# Antibody substitutions against a viral GIY-YIG protein

Target, a GIY-YIG domain-containing protein from a viral metagenome: MVCSKCKQPGHNVTSCNMVSPMTEPTYVPPEKKENTYYCYFLGQHNNWNGQTYNGYTTNLKRRLRQHNGEIKGGAWATTAKDNGSWSFIAVLTSSSWQSISRAMACEWNCRYPTRKKPRPKIYAGSEGRINSLSEIFTHIKDDVRLYIHPEFYDQSVNLNLPSHVTLCTNLDELSNK

Starting antibody Fv: VH: EVQLVQSGAEVKKPGASVKVSCKASGYTFYNYYMYWVRQAPGQGLEWIGEILLFILLKNFNEKFKSRATLTVDTSTSTAYLELSSLRSEDTAVYYCARLSLEYYWGQGTLVTVSS VL: DIQMTQSPSSLSASVGDRVTITCKASQNVDDVFAWFQQKPGKAPKGLIRSADILLSGVPSRFSGSGSGTDFTLTISSLQPEDFATYYCQQDNDDWVTFGQGTKVEIK

A model of the two together, with the target as the first chain:
């Protein structure tokens, strides 16, 4: 029998759930679920030379399904194309990204590798977007894990990646998580 | 034509492990999620987990998270489910599936766990 | 976890009947929702994705409707090959759940 603000006997049950010290044991609320933030690049697996896209998300599966028109919420540019043609060609993540603002800053630098509009034509298409990573990482200083689609793995070994970027190309490295 | 072909039936004792394979053909294997689902005799479908093959991103049903391992071998286009610490209630048909845009299921693998 | 409850658990119907199966989610799953058919001794087969999109090779007598929490599978004129168990499925929030199944039997 405890107070609504959790201090006195005779209070309602809701308040008791929030009370600190009276007769109840210390209640530790569940920790909030942490989000992992991703920046990603899309190419079209039926035409790697075609349009590309880059974005950010906390859920890679949902986002890919949205882009491919499998569920609602895809970007207008991607959903106006052939359904089912989009594939991730690169994914970036960092344990230092603890807020959406860090992912958004990364996504902007991915969109504009030179930090100027427009994106150079040499960075067009899936191959061009992969090549742009070298310049992108001159601006992004976070410790980043970089995942590359197998189609572009041989190309990725020629990138000039700084020491704070870990190239993750062994598909089995994540199997035990 | 898309096909998912699974390994043959297994009989195991409690406490053992089983590894079920699922070989894919007819599509670009690493562009899609692979789902693992089981069905106990006379029961409904139960999701075990899934893996996005390109970056090995995994989601698990919490019930299986400590005992299930999902892996892939891209050179053979084969996905694997390993389930450890088997119990009699793990007796089921285990399916792999691609459930993206068009839907494909493996033929199923019966795993029997008995003392 | 998101719970999926199908109704009815079983039904008997004649060839040519209109059959309706419902599925209720315990929370909003948007349209990330599918229907499957399973015959004894066979793997499931997809019928409907995204609540109302017919998968390739599925006869037009099958249709799906709904969004959010309430979903319906309709077979407009039941055929002999439609006697099976039907499952609903949601895949919305990194957690996949199937309904318990609805067995459709010949009367």
């Amino acid at each position: 029998m405890v107070c609504s603000k959790c201090k006195q006997p005779g209070h309602n049950v809701t308040s008791c759930n929030m009370v600190s010290p009276m007769t109840e044991p210390t209640y530790v609320p569940p920790e909030k679920k942490e989000n992992t933030y991703y920046c990603y690049f899309l190419g079209q697996h039926n035409n790697w030379n075609g349009q590309t896209y880059n974005g950010y998300t906390t859920n890679l599966k949902r986002r890919l399904r949205q882009h491919n028109g499998e569920i609602k919420g895809g970007a207008w540019a991607t959903t106006a194309k052939d359904n089912g043609s989009w594939s991730f060609i690169a994914v970036l993540t960092s344990s230092s990204w603890q807020s959406i603002s860090r992912a958004m800053a990364c996504e902007w630098n991915c969109r504009y590798p030179t930090r100027k509009k427009p994106r150079p034509k040499i960075y067009a298409g899936s191959e061009g977007r992969i090549n742009s990573l070298s310049e992108i990482f001159t601006h992004i200083k976070d410790d980043v894990r970089l995942y590359i689609h197998p189609e572009f793995y041989d190309q990725s070994v020629n990138l000039n990646l700084p020491s704070h970027v870990t190239l993750c190309t062994n598909l089995d490295e994540l199997s035990n998580k | 034509e898309v096909q998912l072909v699974q390994s043959g039936a297994e009989v195991k004792k409690p406490g053992a492990s089983v590894k079920v394979s699922c070989k894919a053909s007819g599509y670009t294997f690493y562009n899609y999620y692979m789902y693992w689902v089981r069905q106990a005799p006379g029961q409904g479908l139960e999701w075990i987990g899934e893996i996005l093959l390109f970056i090995l991103l995994k989601n698990f049903n919490e019930k299986f998270k400590s005992r299930a391992t999902l892996t892939v071998d891209t050179s053979t286009s084969t996905a694997y489910l390993e389930l450890s610490s088997l119990r009699s209630e793990d007796t089921a048909v285990y399916y792999c599936a691609r459930l993206s845009l068009e839907y494909y299921w493996g033929q199923g693998t019966l795993v029997t766990v008995s003392s | 976890d998101i719970q999926m409850t199908q109704s009815p658990s079983s039904l008997s119907a004649s060839v040519g009947d209109r059959v309706t199966i419902t599925c209720k989610a315990s929370q909003n799953v948007d349209d990330v929702f599918a229907w499957f058919q399973q015959k004894p001794g066979k793997a499931p087969k997809g019928l409907i994705r995204s609540a109302d999109i017919l998968l390739s090779g599925v006869p037009s007598r099958f249709s799906g409707s709904g969004s959010g929490t309430d979903f319906t599978l309709t077979i407009s004129s039941l055929q002999p090959e439609d006697f099976a168990t039907y499952y609903c499925q949601q895949d919305n929030d990194d957690w996949v759940t199937f309904g318990q199944g609805t067995k459709v039997e010949i009367k």

The target site includes a helix bearing Lys61, Arg62 and Arg65, a loop containing Glu70, strand residues Phe88, Val91 and Tyr147, and a loop spanning Asn170 to Leu174. Numbering is sequential along each chain, rather than by antibody convention.

All structures and outcomes here are computed predictions, not measurements. Each design modifies, and is compared with, the best so far, called the incumbent.

## Design 1

Problem: What is the effect of glutamate in place of light-chain Asp93, in CDR-L3?

Solution: It is predicted to be harmless, and the incumbent stays. Aspartate only grazes target Arg62, and glutamate only grazes target Asn59. Keeping the charge at such a peripheral position probably changes little.

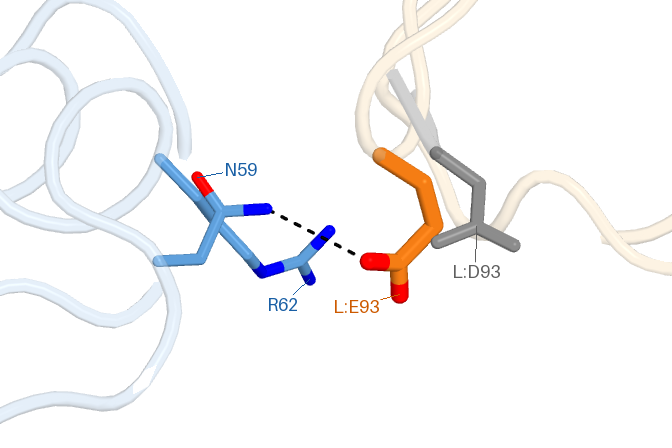
Glutamate (orange) in place of light-chain Asp93 (gray), with target Asn59 and Arg62 (blue). Only one of the repeated predictions is pictured each time, with dashes for its possible hydrogen bonds; the text goes by what most predictions agree on, which may be fewer bonds.

## Design 2

Problem: What follows from tyrosine in place of light-chain Ser50 (CDR-L2) and methionine in place of light-chain Asp91 (CDR-L3)?

Solution: The pair is expected to hurt greatly and is dropped. In the incumbent, Ser50 hydrogen-bonds to the target Glu70 backbone, while Asp91 forms salt bridges with target Lys61 and Arg65. The variant cannot be placed reliably, so lost charge pairing and added bulk are only possible causes.

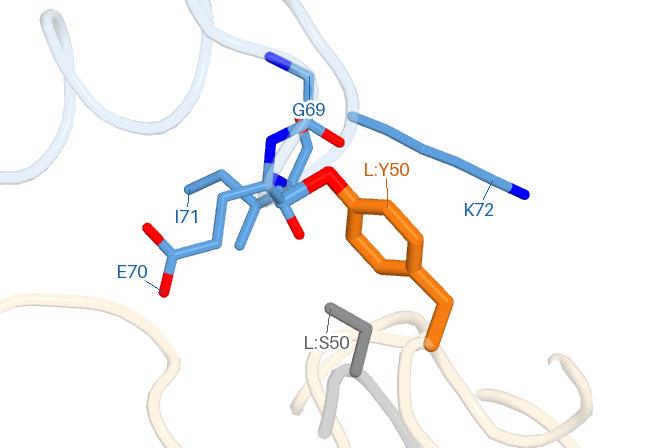
Tyrosine in place of light-chain Ser50, with target Gly69 through Lys72.

## Design 3

Problem: How does glycine in place of heavy-chain Leu57, in CDR-H2, fare?

Solution: Predicted binding is about the same, so leucine stays. Its packing against target Leu60 disappears, but the pose shifts and heavy-chain Ile55 reaches target Phe88 and Val91. Gains and losses may cancel.

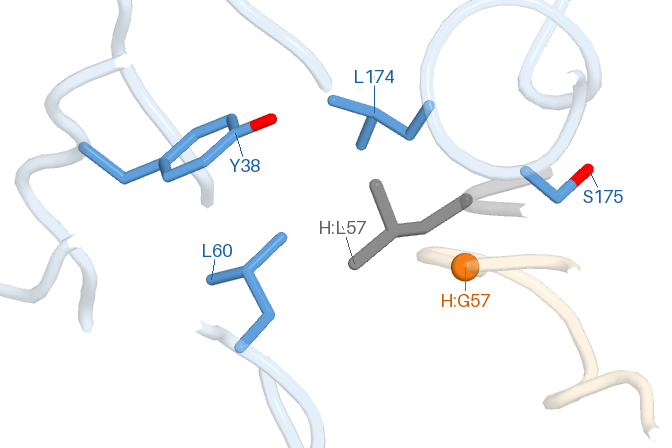
Glycine in place of heavy-chain Leu57, with target Tyr38, Leu60, Leu174 and Ser175.

## Design 4

Problem: What about phenylalanine in place of both heavy-chain Leu57 and light-chain Asp30 (CDR-L1)?

Solution: This is predicted to be very harmful and is discarded. Leu57 rests against target Leu60, and Asp30 brushes target Arg62. The rings may be too bulky, but without a dependable pose neither can be singled out.

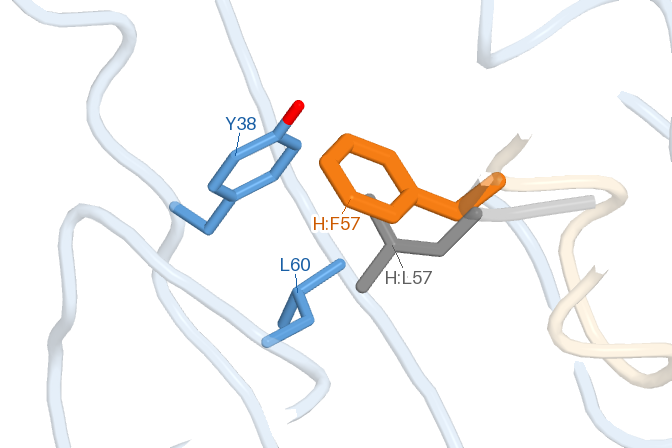
Phenylalanine in place of heavy-chain Leu57, with target Tyr38 and Leu60.

## Design 5

Problem: In heavy-chain CDR-H2, what comes of valine in place of Leu52 and asparagine in place of Phe54?

Solution: Little change is expected, and the incumbent stands. Phe54 lies across a broad target patch including Phe88, Tyr147 and Pro150. In a shifted pose, asparagine hydrogen-bonds to the Phe88 backbone and, through its own backbone, to Tyr147. Heavy-chain position 52 trades target Phe88 for Lys61. The new polar bonds may offset the lost packing.

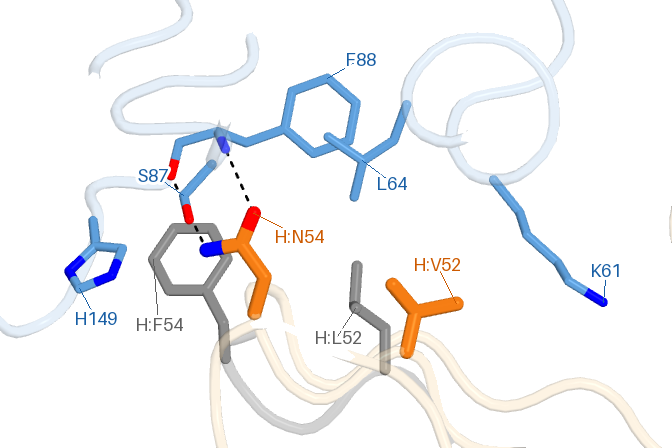
Valine and asparagine in place of heavy-chain Leu52 and Phe54, with target Lys61, Ser87 and Phe88 and the old binder overlaid on the new pose.

## Design 6

Problem: What happens with tryptophan in place of heavy-chain Tyr35 (CDR-H1) and glutamine in place of light-chain Asp91?

Solution: The design is predicted to bind more weakly and is set aside. The pose shifts, and target Lys61 loses both its hydrogen bond from Tyr35 and its salt bridge from Asp91. Glutamine still hydrogen-bonds to target Arg65 but carries no charge. Either substitution could be responsible.

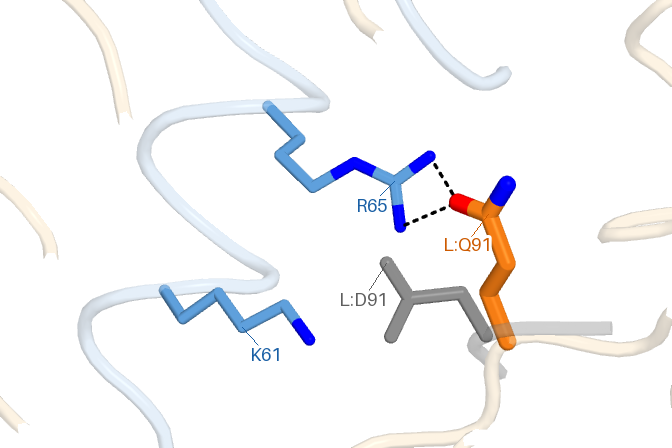
Glutamine in place of light-chain Asp91, with target Lys61 and Arg65.

## Design 7

Problem: How do glutamine in place of heavy-chain Glu50 (CDR-H2) and leucine in place of light-chain Asp91 fare?

Solution: They are expected to hurt severely, and neither is kept. Both original acids form salt bridges with target Lys61, and Asp91 also pairs with target Arg65. No trustworthy pose emerges, plausibly because the basic helix loses two counter-charges at once.

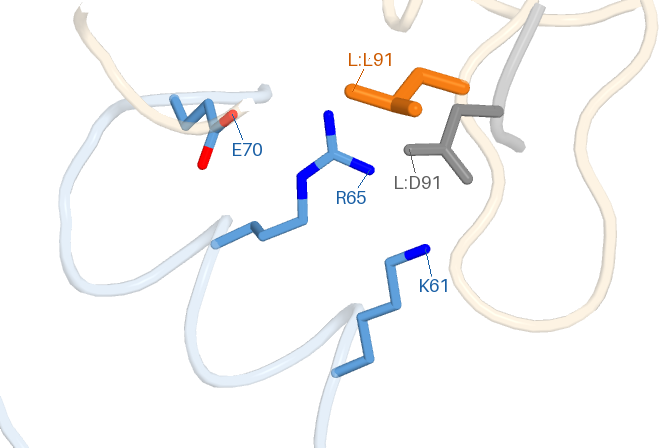
Leucine in place of light-chain Asp91, overlaid on the earlier pose, with target Lys61, Arg65 and Glu70.

## Design 8

Problem: What does proline in place of heavy-chain Ile55, in CDR-H2, do?

Solution: This design is predicted to bind much more tightly and becomes the incumbent. Isoleucine leans on target Tyr147, whereas proline nestles against target Phe88, Val91 and Leu174. Neighboring heavy-chain Phe54 gains target Ile89 and Ala90. Proline's rigid ring may shape the loop to suit this hydrophobic surface.

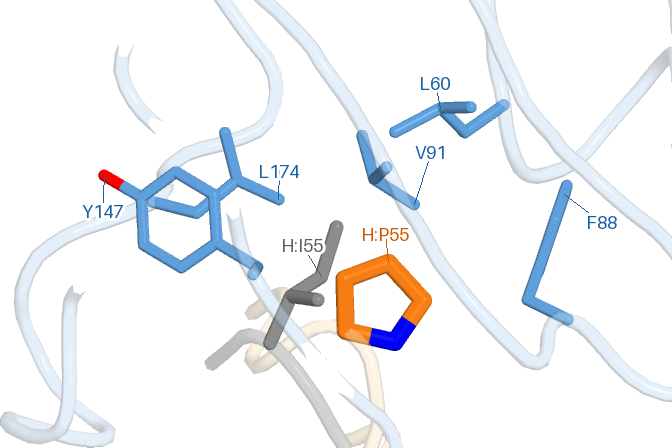
Proline in place of heavy-chain Ile55, with target Phe88, Val91, Tyr147 and Leu174.

## Design 9

Problem: What is the effect of serine in place of heavy-chain Leu56, in CDR-H2?

Solution: It is predicted to be harmful, so leucine remains. Leucine contacts target Leu171 and Asp172, while serine keeps only Leu171 and hydrogen-bonds to its backbone. That bond apparently fails to repay the lost packing.

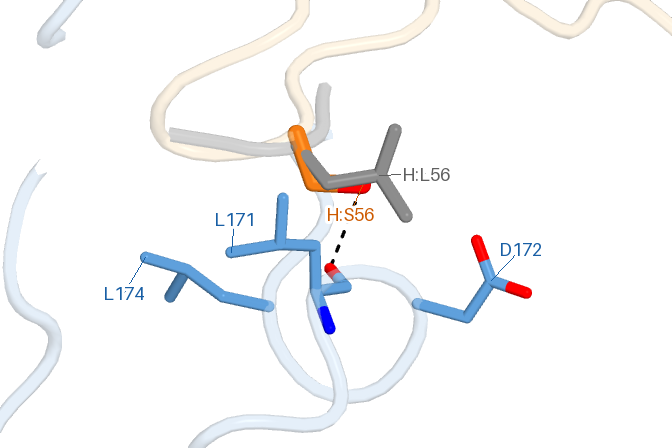
Serine in place of heavy-chain Leu56, with target Leu171, Asp172 and Leu174.

## Design 10

Problem: What follows from tryptophan in place of light-chain Asp31, in CDR-L1?

Solution: The substitution is predicted to be neutral and is not adopted. Aspartate lies against target Lys72, while tryptophan merely skims target Ile71. A new salt bridge between light-chain Asp93 and target Arg65 may help compensate.

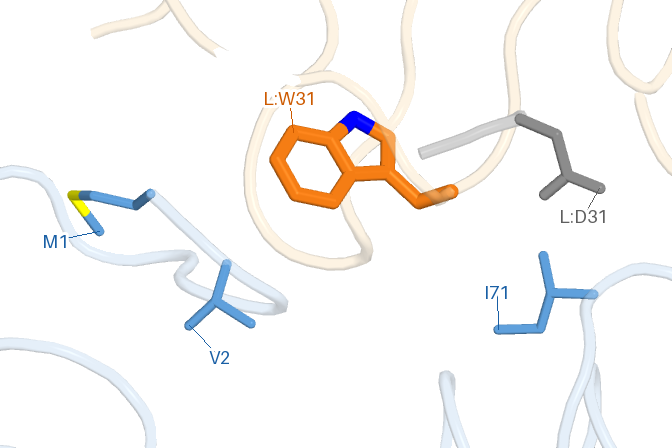
Tryptophan in place of light-chain Asp31, with target Met1, Val2 and Ile71 and the old binder overlaid on the new pose.

## Design 11

Problem: How does tyrosine in place of heavy-chain Phe54 fare?

Solution: Weaker binding is predicted, and phenylalanine stays. Tyrosine retains target Tyr147, His149 and Pro150 and adds Leu171, but loses Phe88, Ile89, Ala90 and Ile148. Its hydroxyl may keep the ring from settling against the strand, where the smaller asparagine of Design 5 finds a hydrogen bond.

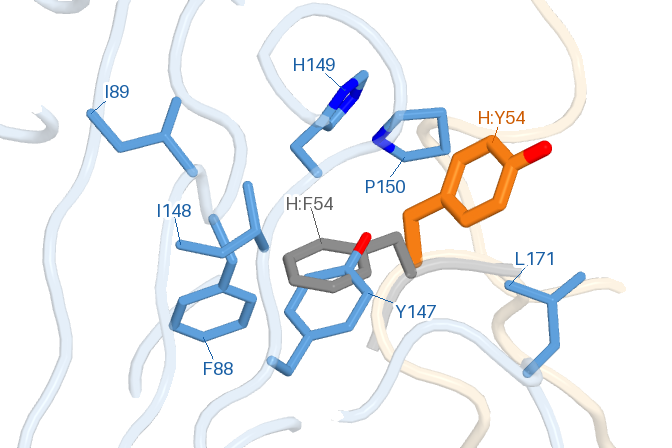
Tyrosine in place of heavy-chain Phe54, with target Phe88, Ile89, Tyr147 through Pro150, and Leu171.

## Design 12

Problem: What does proline in place of heavy-chain Leu57 do?

Solution: It is expected to hurt badly and is discarded. Proline keeps contact with target Leu60 but loses Leu174 and Asn176. Since glycine is tolerated here in the starting design, proline's backbone constraint may matter more than the lost packing.

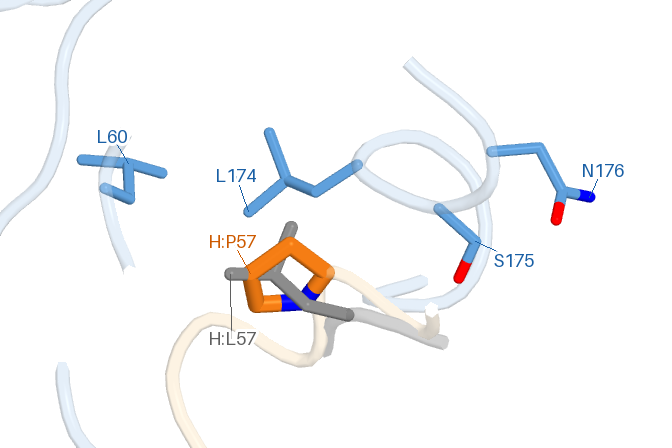
Proline in place of heavy-chain Leu57, with target Leu60 and Leu174 through Asn176.

## Design 13

Problem: What comes of serine in place of heavy-chain Thr28 (CDR-H1) and proline in place of heavy-chain Leu53 (CDR-H2)?

Solution: Together they are predicted to be helpful, and both carry forward. Serine sits against target His45, which threonine only grazes. Leu53 has no stable target partner, and proline just brushes target Asn170. Closer fit or loop stiffening could contribute, but the effects cannot be separated.

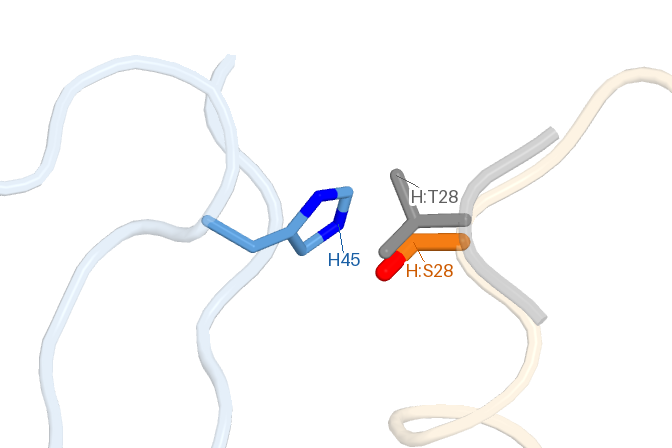
Serine in place of heavy-chain Thr28, with target His45.

## Design 14

Problem: What about glycine in place of heavy-chain Leu56 and threonine in place of heavy-chain Ser100 (CDR-H3)?

Solution: The variant is predicted to bind more weakly, so the incumbent holds. Glycine gives up packing against target Leu171 and Glu173 and a backbone hydrogen bond with Leu174. Threonine loses serine's hydrogen bond to target Glu70. Either loss could matter, and the first echoes Design 9.

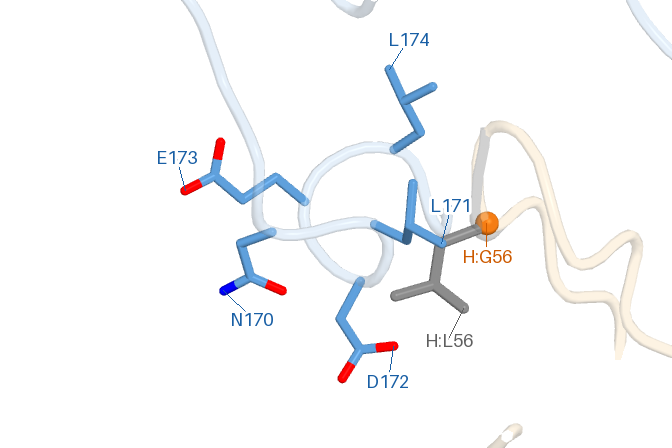
Glycine in place of heavy-chain Leu56, with target Asn170 through Leu174.

## Design 15

Problem: What happens with asparagine in place of heavy-chain Tyr32 (CDR-H1) and methionine in place of heavy-chain Pro55?

Solution: Much weaker binding is expected, and both are dropped. Asparagine loses tyrosine's faint contact with target His45. Methionine keeps target Phe88 but exchanges Val91 and Leu174 for Tyr147 and Leu171. Design 8 points toward the loss of proline, although this pair does not isolate it.

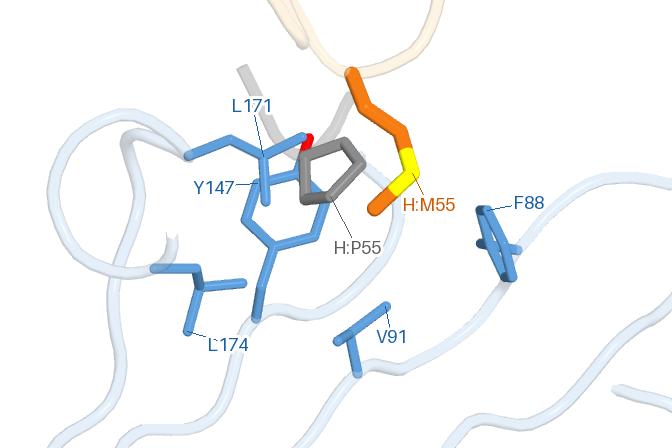
Methionine in place of heavy-chain Pro55, with target Phe88, Val91, Tyr147, Leu171 and Leu174.

## Design 16

Problem: How do serine in place of heavy-chain Asn31 (CDR-H1) and isoleucine in place of heavy-chain Leu99 (CDR-H3) fare?

Solution: The pair is expected to help and joins the incumbent. Serine preserves asparagine's hydrogen bond to target Ser87 but not its packing against His45 and Ser87. Isoleucine loses a marginal contact with target Glu70. These contacts do not explain the gain.

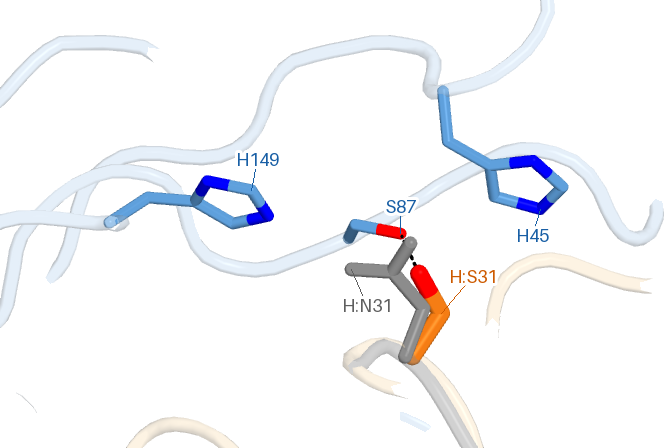
Serine in place of heavy-chain Asn31, with target His45, Ser87 and His149.

## What the target wants

Design 16 is the best overall and is predicted to bind much more tightly than the start. It carries heavy-chain Ser28, Ser31, Pro53, Pro55 and Ile99, with the light chain unchanged.

Final sequence: VH: EVQLVQSGAEVKKPGASVKVSCKASGYSFYSYYMYWVRQAPGQGLEWIGEILPFPLLKNFNEKFKSRATLTVDTSTSTAYLELSSLRSEDTAVYYCARISLEYYWGQGTLVTVSS VL: DIQMTQSPSSLSASVGDRVTITCKASQNVDDVFAWFQQKPGKAPKGLIRSADILLSGVPSRFSGSGSGTDFTLTISSLQPEDFATYYCQQDNDDWVTFGQGTKVEIK

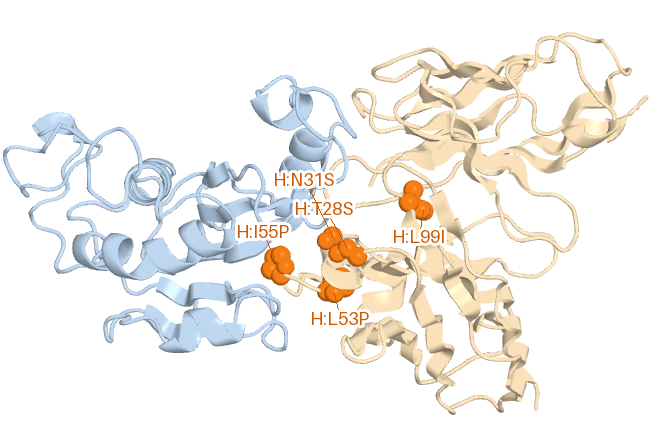
The final complex, with the target pale blue, the binder pale orange and substituted side chains as orange spheres.

The predictions favor a hydrophobic CDR-H2 against target Phe88, Val91, Tyr147 and the Leu174 loop. Heavy-chain Pro55 gives the clearest gain, flanked by Phe54's nonpolar ring and Leu56's aliphatic bulk.

They also favor acids facing target Lys61 and Arg65, supplied by heavy-chain Glu50 and light-chain Asp91 and supported by heavy-chain Tyr35. Small hydroxyl side chains, heavy-chain Ser100 and light-chain Ser50, engage target Glu70. These polar preferences are less certain because they rest on paired substitutions.

The predictions argue against removing those acids and, in the heavy chain, against tyrosine at 54, very small residues at 56 and proline at 57. Proline's value depends on exactly where it falls in the loop.